The target was small ribosomal subunit protein uS10 from Wolbachia pipientis subsp. Culex pipiens.

Target sequence: MKQDIYIRIKAFDCSLLEKCIREFIDQLKQFNADLSGPIALPRKDSKFTVNRSPHVDKKSREQFEMRISKRLIIVHNPTSTMMKMLADLSFSAGVEVDLKVKEVNI

Starting nanobody (VHH), numbered sequentially along the chain: QWQLVESGGGLVQAGGSLRLSCTASGFTVSSYVMGWYRQTAGNEREWVAFISSRGTTVYADSVKGRFTISRDNAKNTVYLQMNSLKPEDTAVYYCAAQKGYFSSEKHWGQGTPVTVSS

The two are predicted to dock like this:
Amino acid sequence: MKQDIYIRIKAFDCSLLEKCIREFIDQLKQFNADLSGPIALPRKDSKFTVNRSPHVDKKSREQFEMRISKRLIIVHNPTSTMMKMLADLSFSAGVEVDLKVKEVNI
Amino acid sequence: QWQLVESGGGLVQAGGSLRLSCTASGFTVSSYVMGWYRQTAGNEREWVAFISSRGTTVYADSVKGRFTISRDNAKNTVYLQMNSLKPEDTAVYYCAAQKGYFSSEKHWGQGTPVTVSS
């Protein structure tokens, strides 16, 4: 039985995300990990509307946008040692990580 | 400034044991992933063992079952107990402090040589 680990990494700061991803991949390769990615995932944009006037005239509405950059890295059939390290994984402030184990069957 | 000082290296016969020490100053070892690496001539440094801030230990396959990493927070010191040594374990051993398992920035000691004779 083989397992793949899907690692989703998210940040608002695209430059921070890319630096963290590059460093993470370089280190994974030093541990002889078999990887795919990084794969750019669809960016999530959130919009907010704020009224600044008691009148609903043409200039009372403002819209704000927040964007989240996402990347996916897949670690194929990791060793038990790699699983322990990935389970204890954390990144810098402003970067979030989510891991999912997926079995690879015929 | 951060300092890491390794000690305990030397010459030992195959099947023997050594205990390496890494004493830190300028920071608290329990706040970082502390690791041991080794390097043979003409090769890049090879990871040997980590101990996380939570105390989780992980080992390279080549040393699993023979080496034990540990930490004494009161002495701000990390140890590597090396048992059943083989000639292949001959290397310069380095202590490192890093923020996480996969951090590229590492603070290194100067290394302690270990020679395992057959």

All structures and binding effects described here are computed estimates, which only experiments could confirm.

## Trial 1: Y101R

Binder Y101, in CDR3, packed against target M85 and D88 and hydrogen-bonded to D88. With arginine in its place, predicted affinity fell, and the starting design remained the current lead. The variant could not be placed reliably on the target. Although arginine could in principle pair with D88, the result suggested that a positive charge was no substitute for the ring's packing.

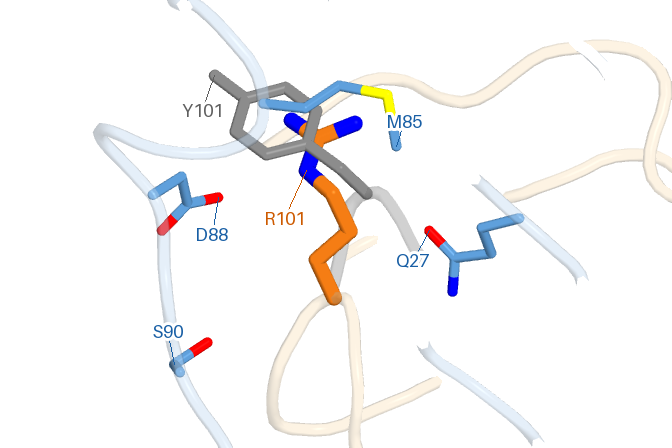
Y101R with target Q27, M85, D88 and S90, showing the old side chain in gray, the new one in orange and target residues in blue. Here and below, any dashes link polar atoms that lie close in one sampled model; the discussion ignores those that don't recur across predictions.

## Trial 2: R54W

In CDR2, R54 formed a salt bridge with target D88, and this trial exchanged it for tryptophan. Computed binding went down relative to the current lead, so R54 was retained. No dependable pose emerged, but a bulky, neutral indole cannot form an ion pair, which probably accounted for the loss.

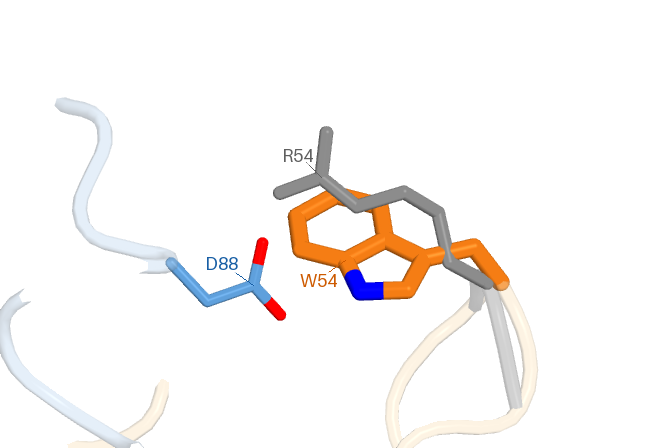
R54W beside target D88, with the variant laid onto the earlier design's pose.

## Trial 3: Y101D

Y101D put aspartate where the binder's tyrosine had rested on target M85 and D88. The variant was expected to be a much weaker binder than the current lead and was dropped. Its contacts were uncertain. The short side chain would offer M85 little hydrophobic surface, and its negative charge would likely repel D88.

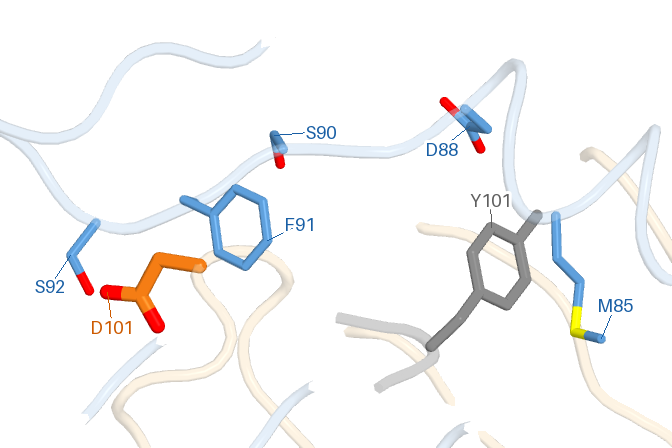
Y101D overlaid on the earlier pose, with target M85, D88, S90, F91 and S92.

## Trial 4: F102E and S103L

Two CDR3 mutations were made together, F102E and S103L. F102 sat in a largely hydrophobic pocket formed by target F24, Q27, L28, F31, M82, M85, L86 and L89, while S103 only grazed Q27. Predicted affinity fell sharply, and neither mutation was kept. The complex was not modelled with confidence. Burying a glutamate among nonpolar side chains was a plausible cause, although its effect could not be separated from the leucine's.

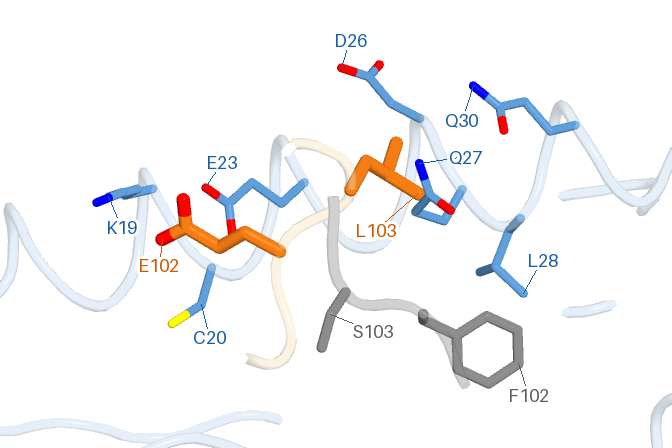
F102E and S103L on the earlier pose, with target residues including E23, D26, Q27 and L28.

## Trial 5: Y101F

Y101F removed just the hydroxyl from the CDR3 tyrosine, which packed on target M85 and D88 and hydrogen-bonded to D88. Computed binding went up, and this variant became the current lead.

F101 still packed against both residues, without the hydrogen bond, and binder F50 lost its contact with M85. The ring therefore appeared to be the useful part of the tyrosine. Its hydroxyl may have cost more to strip of water than the hydrogen bond repaid.

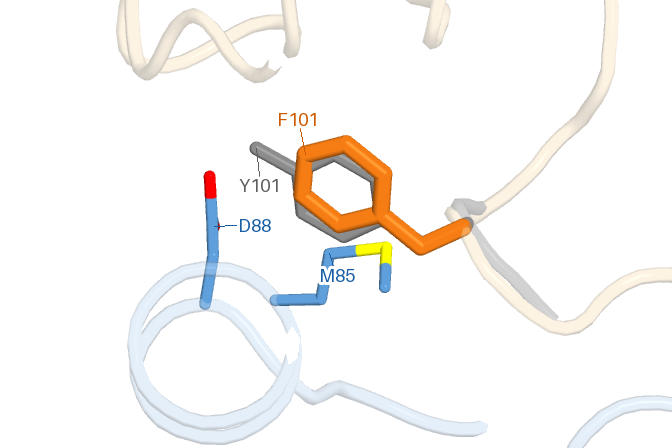
Y101F with target M85 and D88.

## Trial 6: S52Y and F102Y

Tyrosine replaced both S52, a CDR2 residue hydrogen-bonded to target D88, and F102, the CDR3 residue in the hydrophobic pocket. Against the current lead, now carrying Y101F, predicted affinity fell steeply, and the pair was discarded. There was no trustworthy pose to inspect. A large ring might have crowded the serine's site, and a hydroxyl might have fitted poorly in the pocket.

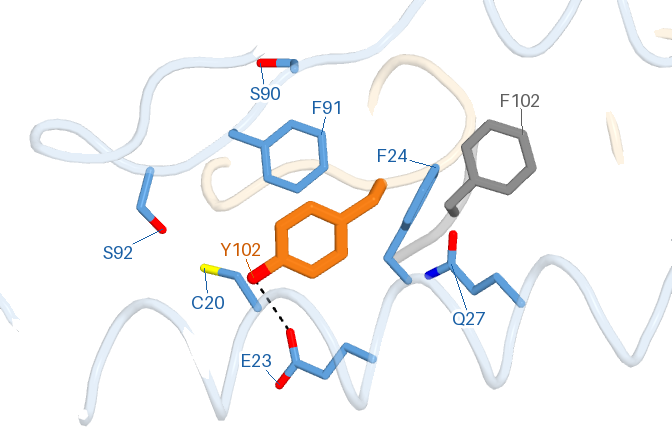
F102Y with nearby target residues, including E23, F24, Q27 and F91.

## Trial 7: F102V and S104Y

F102V shortened the binder's pocket residue, while S104Y enlarged a CDR3 serine that lightly brushed target E23 and Q27. Computed binding went down by a wide margin, leaving the current lead in place. The new contacts could not be established. Valine was probably too short to span the pocket from target F24 to M85, though the added tyrosine may also have interfered.

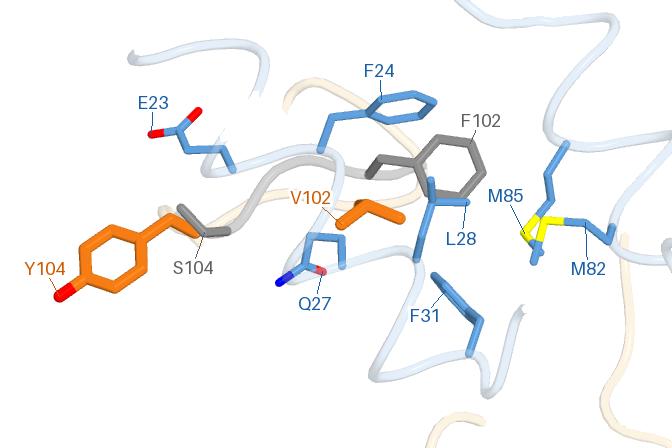
F102V and S104Y superimposed on the earlier pose, with target E23, F24, Q27, L28, F31, M82 and M85.

## Trial 8: S52I and F102D

This trial combined S52I, at the serine bonded to target D88, with F102D, at the ring enclosed by the pocket. The result was expected to be a far weaker binder and was not carried forward. Its position on the target remained unresolved. Either mutation could have contributed, since isoleucine has no hydroxyl to offer D88 and aspartate would bring a charge into nonpolar surroundings.

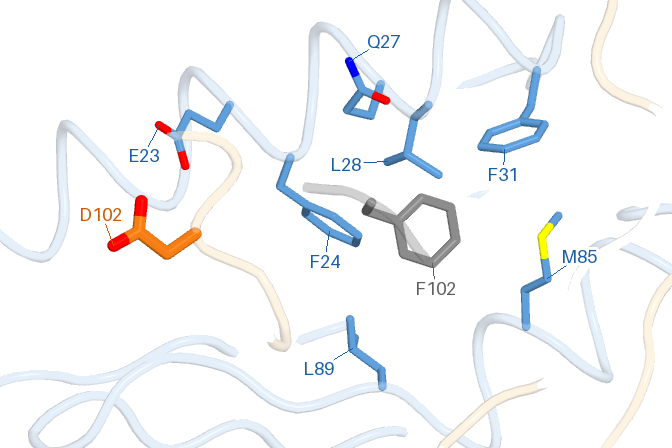
F102D laid onto the earlier pose, among target residues including F24, L28, F31, M85 and L89.

## Trial 9: F101M

The current lead's F101, which lay against target M85 and D88, was changed to methionine. Predicted affinity fell a long way, so phenylalanine stayed. No reliable binding geometry was found. Because methionine is also nonpolar, hydrophobicity alone seemed insufficient here, and the flat, rigid shape of the ring probably mattered.

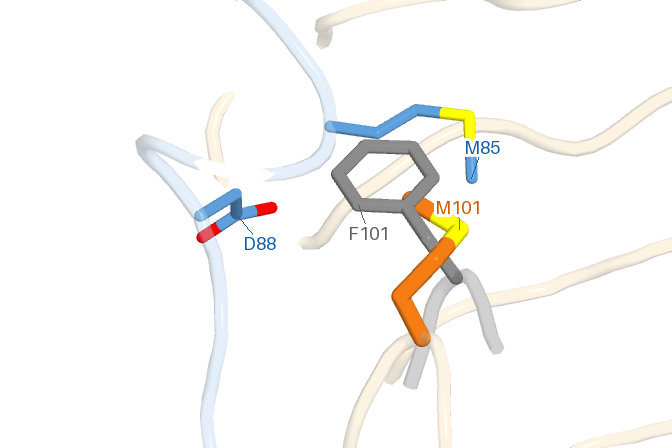
F101M next to target M85 and D88.

## Trial 10: T56E and V58L

T56E and V58L both lay in CDR2. T56 packed on target K84 and hydrogen-bonded to D88, and V58 rested against target T81, K84 and M85. Computed binding went down heavily, and the current lead was unchanged.

E56 made no lasting contact with the target, whereas L58 kept the valine's partners. Elsewhere, binder R45 and F102 gained backbone hydrogen bonds to target Q30 and Q27 respectively, and binder F50 regained its contact with M85. However, F102 lost its packing on target M82, and binder K106 lost its hydrogen bond to Q27. Repulsion between E56 and D88, or a shift to accommodate leucine, might have outweighed the new contacts.

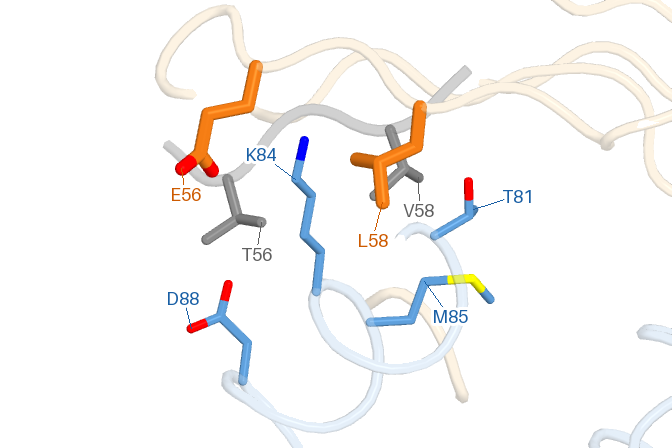
T56E and V58L with target T81, K84, M85 and D88.

## Trial 11: R54E and F101M

R54E reversed the charge of the arginine that packed and paired with target D88, and F101M replaced the ring lying on M85 and D88. Predicted affinity fell far below that of the current lead, and both were rejected. The pose was too uncertain to interpret. Glutamate would likely repel D88, but F101M had already caused a large drop alone, so the share due to R54E was unknown.

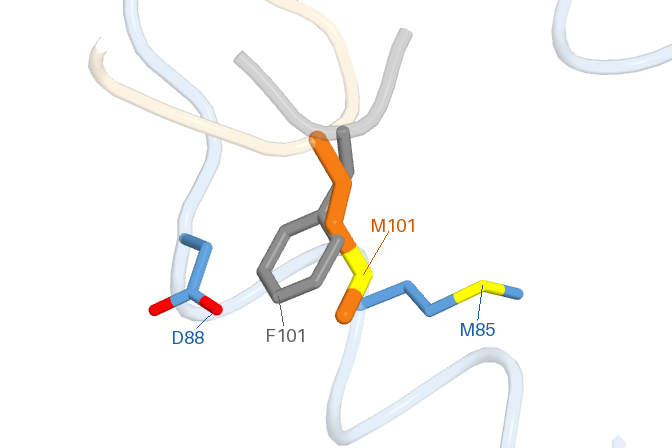
The F101M mutation of this pair, beside target M85 and D88.

## Trial 12: S52N and T56R

Binder S52 and T56 both hydrogen-bonded to target D88, and T56 also touched K84. They became asparagine and arginine respectively. This design was expected to be a much weaker binder and was set aside. Modelling gave no convincing arrangement of the complex. Asparagine may have been too long to reproduce the serine's bond, or arginine may have been repelled by K84.

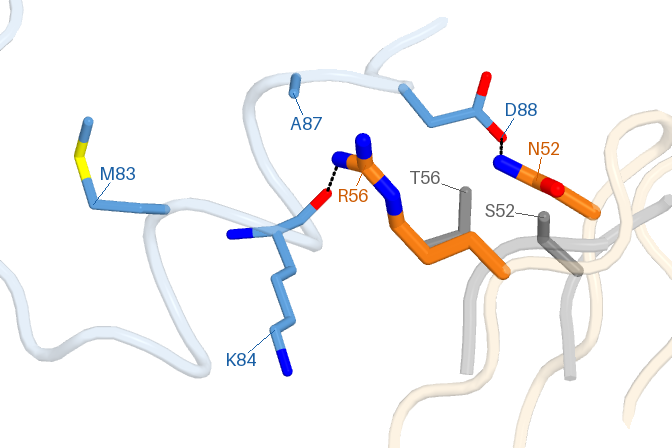
S52N and T56R with target M83, K84, A87 and D88.

## Trial 13: S103N

S103, in CDR3, had only a marginal contact with target Q27 before it was changed to asparagine. Computed binding stayed about level, and the current lead kept its serine. N103 packed against target E23, and neighbouring binder S104 gained a backbone hydrogen bond to E23. These additions brought no evident benefit, perhaps because neutral polar contacts at the rim of an interface compete with water.

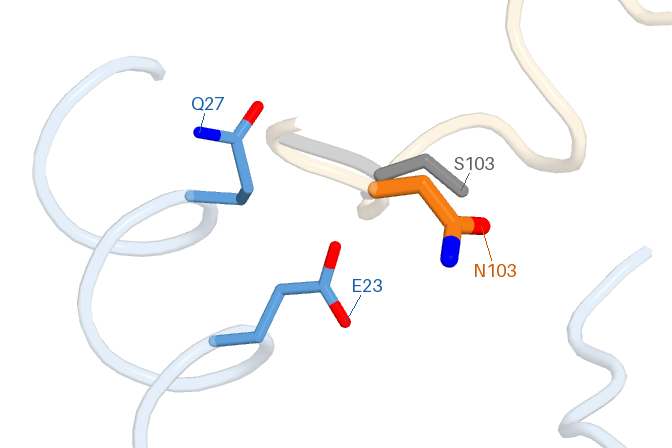
S103N with target E23 and Q27.

## Trial 14: F102Y

F102Y was made alone, adding a hydroxyl to the binder ring surrounded by target F24, L28, F31, M85 and the rest of the pocket. Predicted affinity fell sharply, and F102 was retained. Although the variant had no well-defined pose, the trial showed that this mutation was damaging without S52Y. The pocket probably lacked either the room or a hydrogen-bond partner for the hydroxyl.

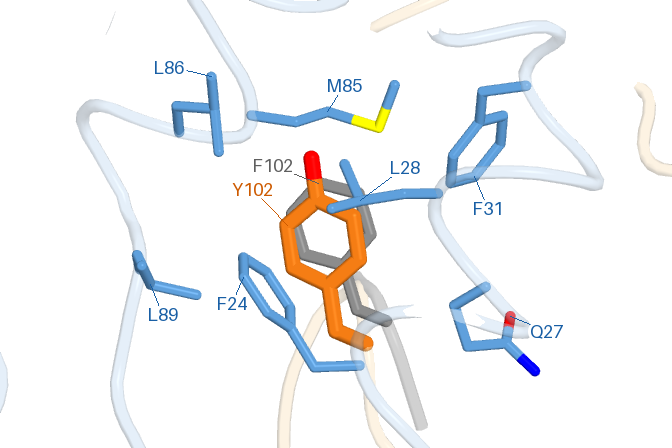
F102Y among target F24, Q27, L28, F31, M85, L86 and L89.

## Trial 15: R54D

Aspartate replaced R54, the CDR2 residue that packed against target D88 and formed a salt bridge with it. Computed binding went down greatly, and the mutation was not adopted.

D54 found no stable partner on the target. Contacts also disappeared between binder V58 and target K84, binder K64 and target T81, and binder F102 and target M82. Trading attraction to D88 for a like charge seemed to have loosened the wider interface, consistent with the milder loss from neutral R54W.

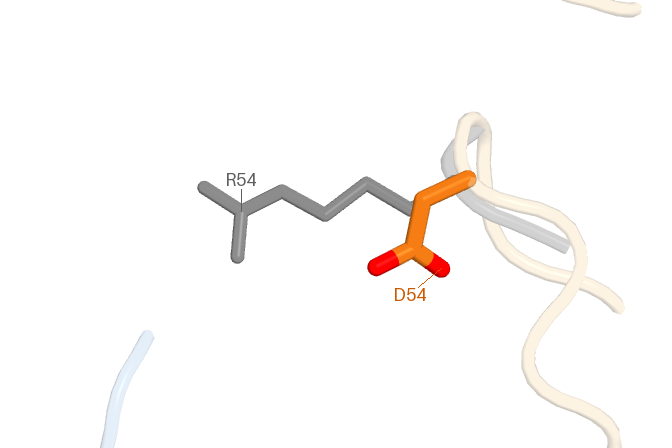
R54D, with the old binder laid onto the new pose and no target residue near enough to draw.

## Trial 16: F50V and F102V

Two binder phenylalanines became valine: F50 in CDR2, which leaned on target F31, and F102, which occupied the pocket that F31 helped to line. The variant was expected to be a far weaker binder than the current lead and went no further. Its contacts could not be assigned. Lost aromatic packing was the likely reason, with the contribution of each site undetermined.

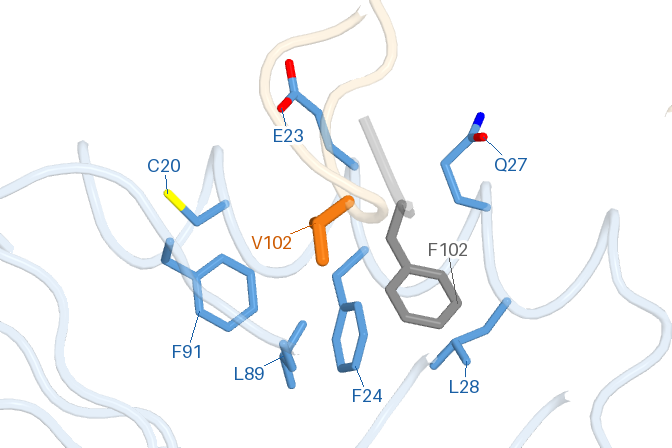
F102V placed on the earlier pose, with target residues including F24, Q27, L28, L89 and F91.

## Trial 17: T56V and F102M

T56V removed the hydroxyl from the threonine that contacted target K84 and D88, and F102M put a flexible chain in place of the pocket's phenylalanine. There was a large fall in predicted affinity, so the current lead stood. The binding mode was unclear. Methionine may have filled the pocket less snugly than a ring, but an effect of T56V could not be excluded.

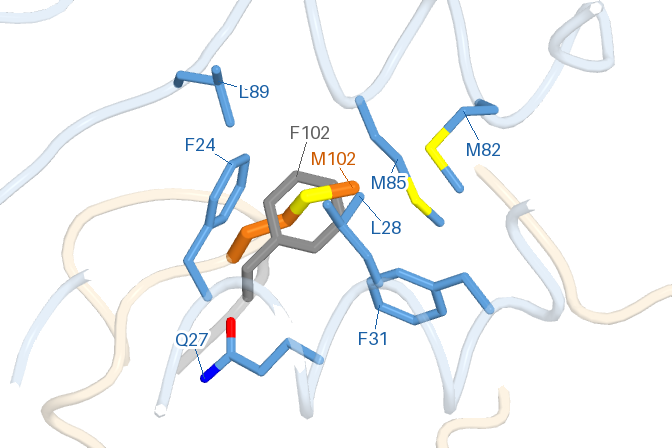
F102M with target F24, Q27, L28, F31, M82, M85 and L89.

## Trial 18: T56I and S103R

T56I changed the CDR2 threonine that packed on target K84 and hydrogen-bonded to D88, while S103R changed the CDR3 serine that skimmed target Q27. Predicted affinity rose, and the variant became the current lead with both mutations.

I56 packed against K84 and D88 without the hydrogen bond. R103 formed a salt bridge with target E23, and binder S104 gained a backbone hydrogen bond to the same residue. That backbone bond had also appeared with S103N, to no clear effect, so the salt bridge or the isoleucine's packing was the likelier source of the gain. Neither mutation was tested alone.

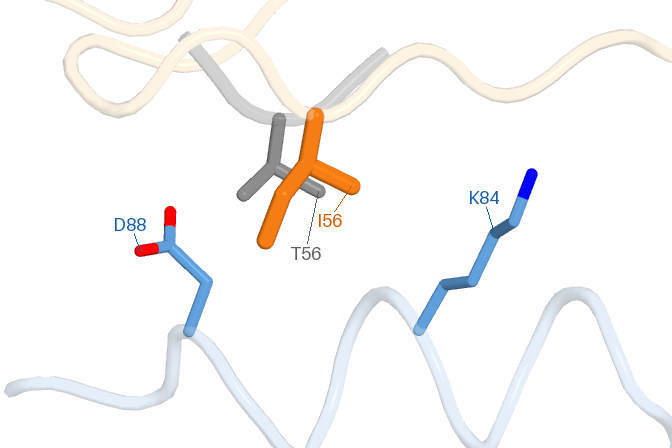
T56I with target K84 and D88.

## The final design

The best design carried T56I, Y101F and S103R. It was expected to be a much stronger binder than the starting nanobody, and its interface was predicted with moderate confidence.

Final sequence: QWQLVESGGGLVQAGGSLRLSCTASGFTVSSYVMGWYRQTAGNEREWVAFISSRGITVYADSVKGRFTISRDNAKNTVYLQMNSLKPEDTAVYYCAAQKGFFRSEKHWGQGTPVTVSS

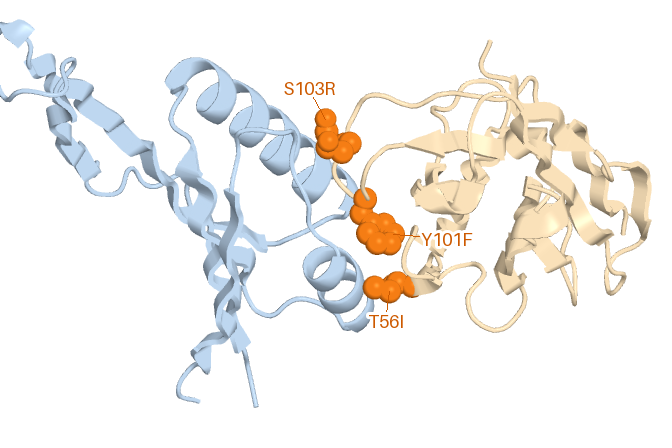
The whole final complex, with the target in pale blue, the binder in pale orange and the side chains changed by T56I, Y101F and S103R as orange spheres.

## What the predictions favored

The predictions favored two adjacent phenylalanines in CDR3. F102 filled the hydrophobic pocket between the target helix bearing F24, L28 and F31 and the one bearing M82, M85 and L86. Every variant that replaced it fared far worse, although only tyrosine was tested alone. At binder position 101, against target M85 and D88, phenylalanine outperformed tyrosine, and all the non-aromatic replacements lowered computed binding.

Around this core, the preferred design met the target's acidic residues with arginines, pairing R54 with D88 and R103 with E23. It also kept a small hydrogen-bonding serine at binder position 52 and placed a hydrophobic isoleucine at 56. The evidence was most direct for R54, since S52 was changed only in pairs and I56 and R103 arrived together. Binder W47 and F50 covered target F31, while binder T57, V58 and K64 lay along the stretch from target T81 to M85.

The predictions argued against adding a hydroxyl at binder position 102, losing the ring at 101 or removing the positive charge at 54. Acidic side chains facing target D88 were consistently disfavored. Paired mutations also suggested avoiding small or charged residues in the hydrophobic pocket.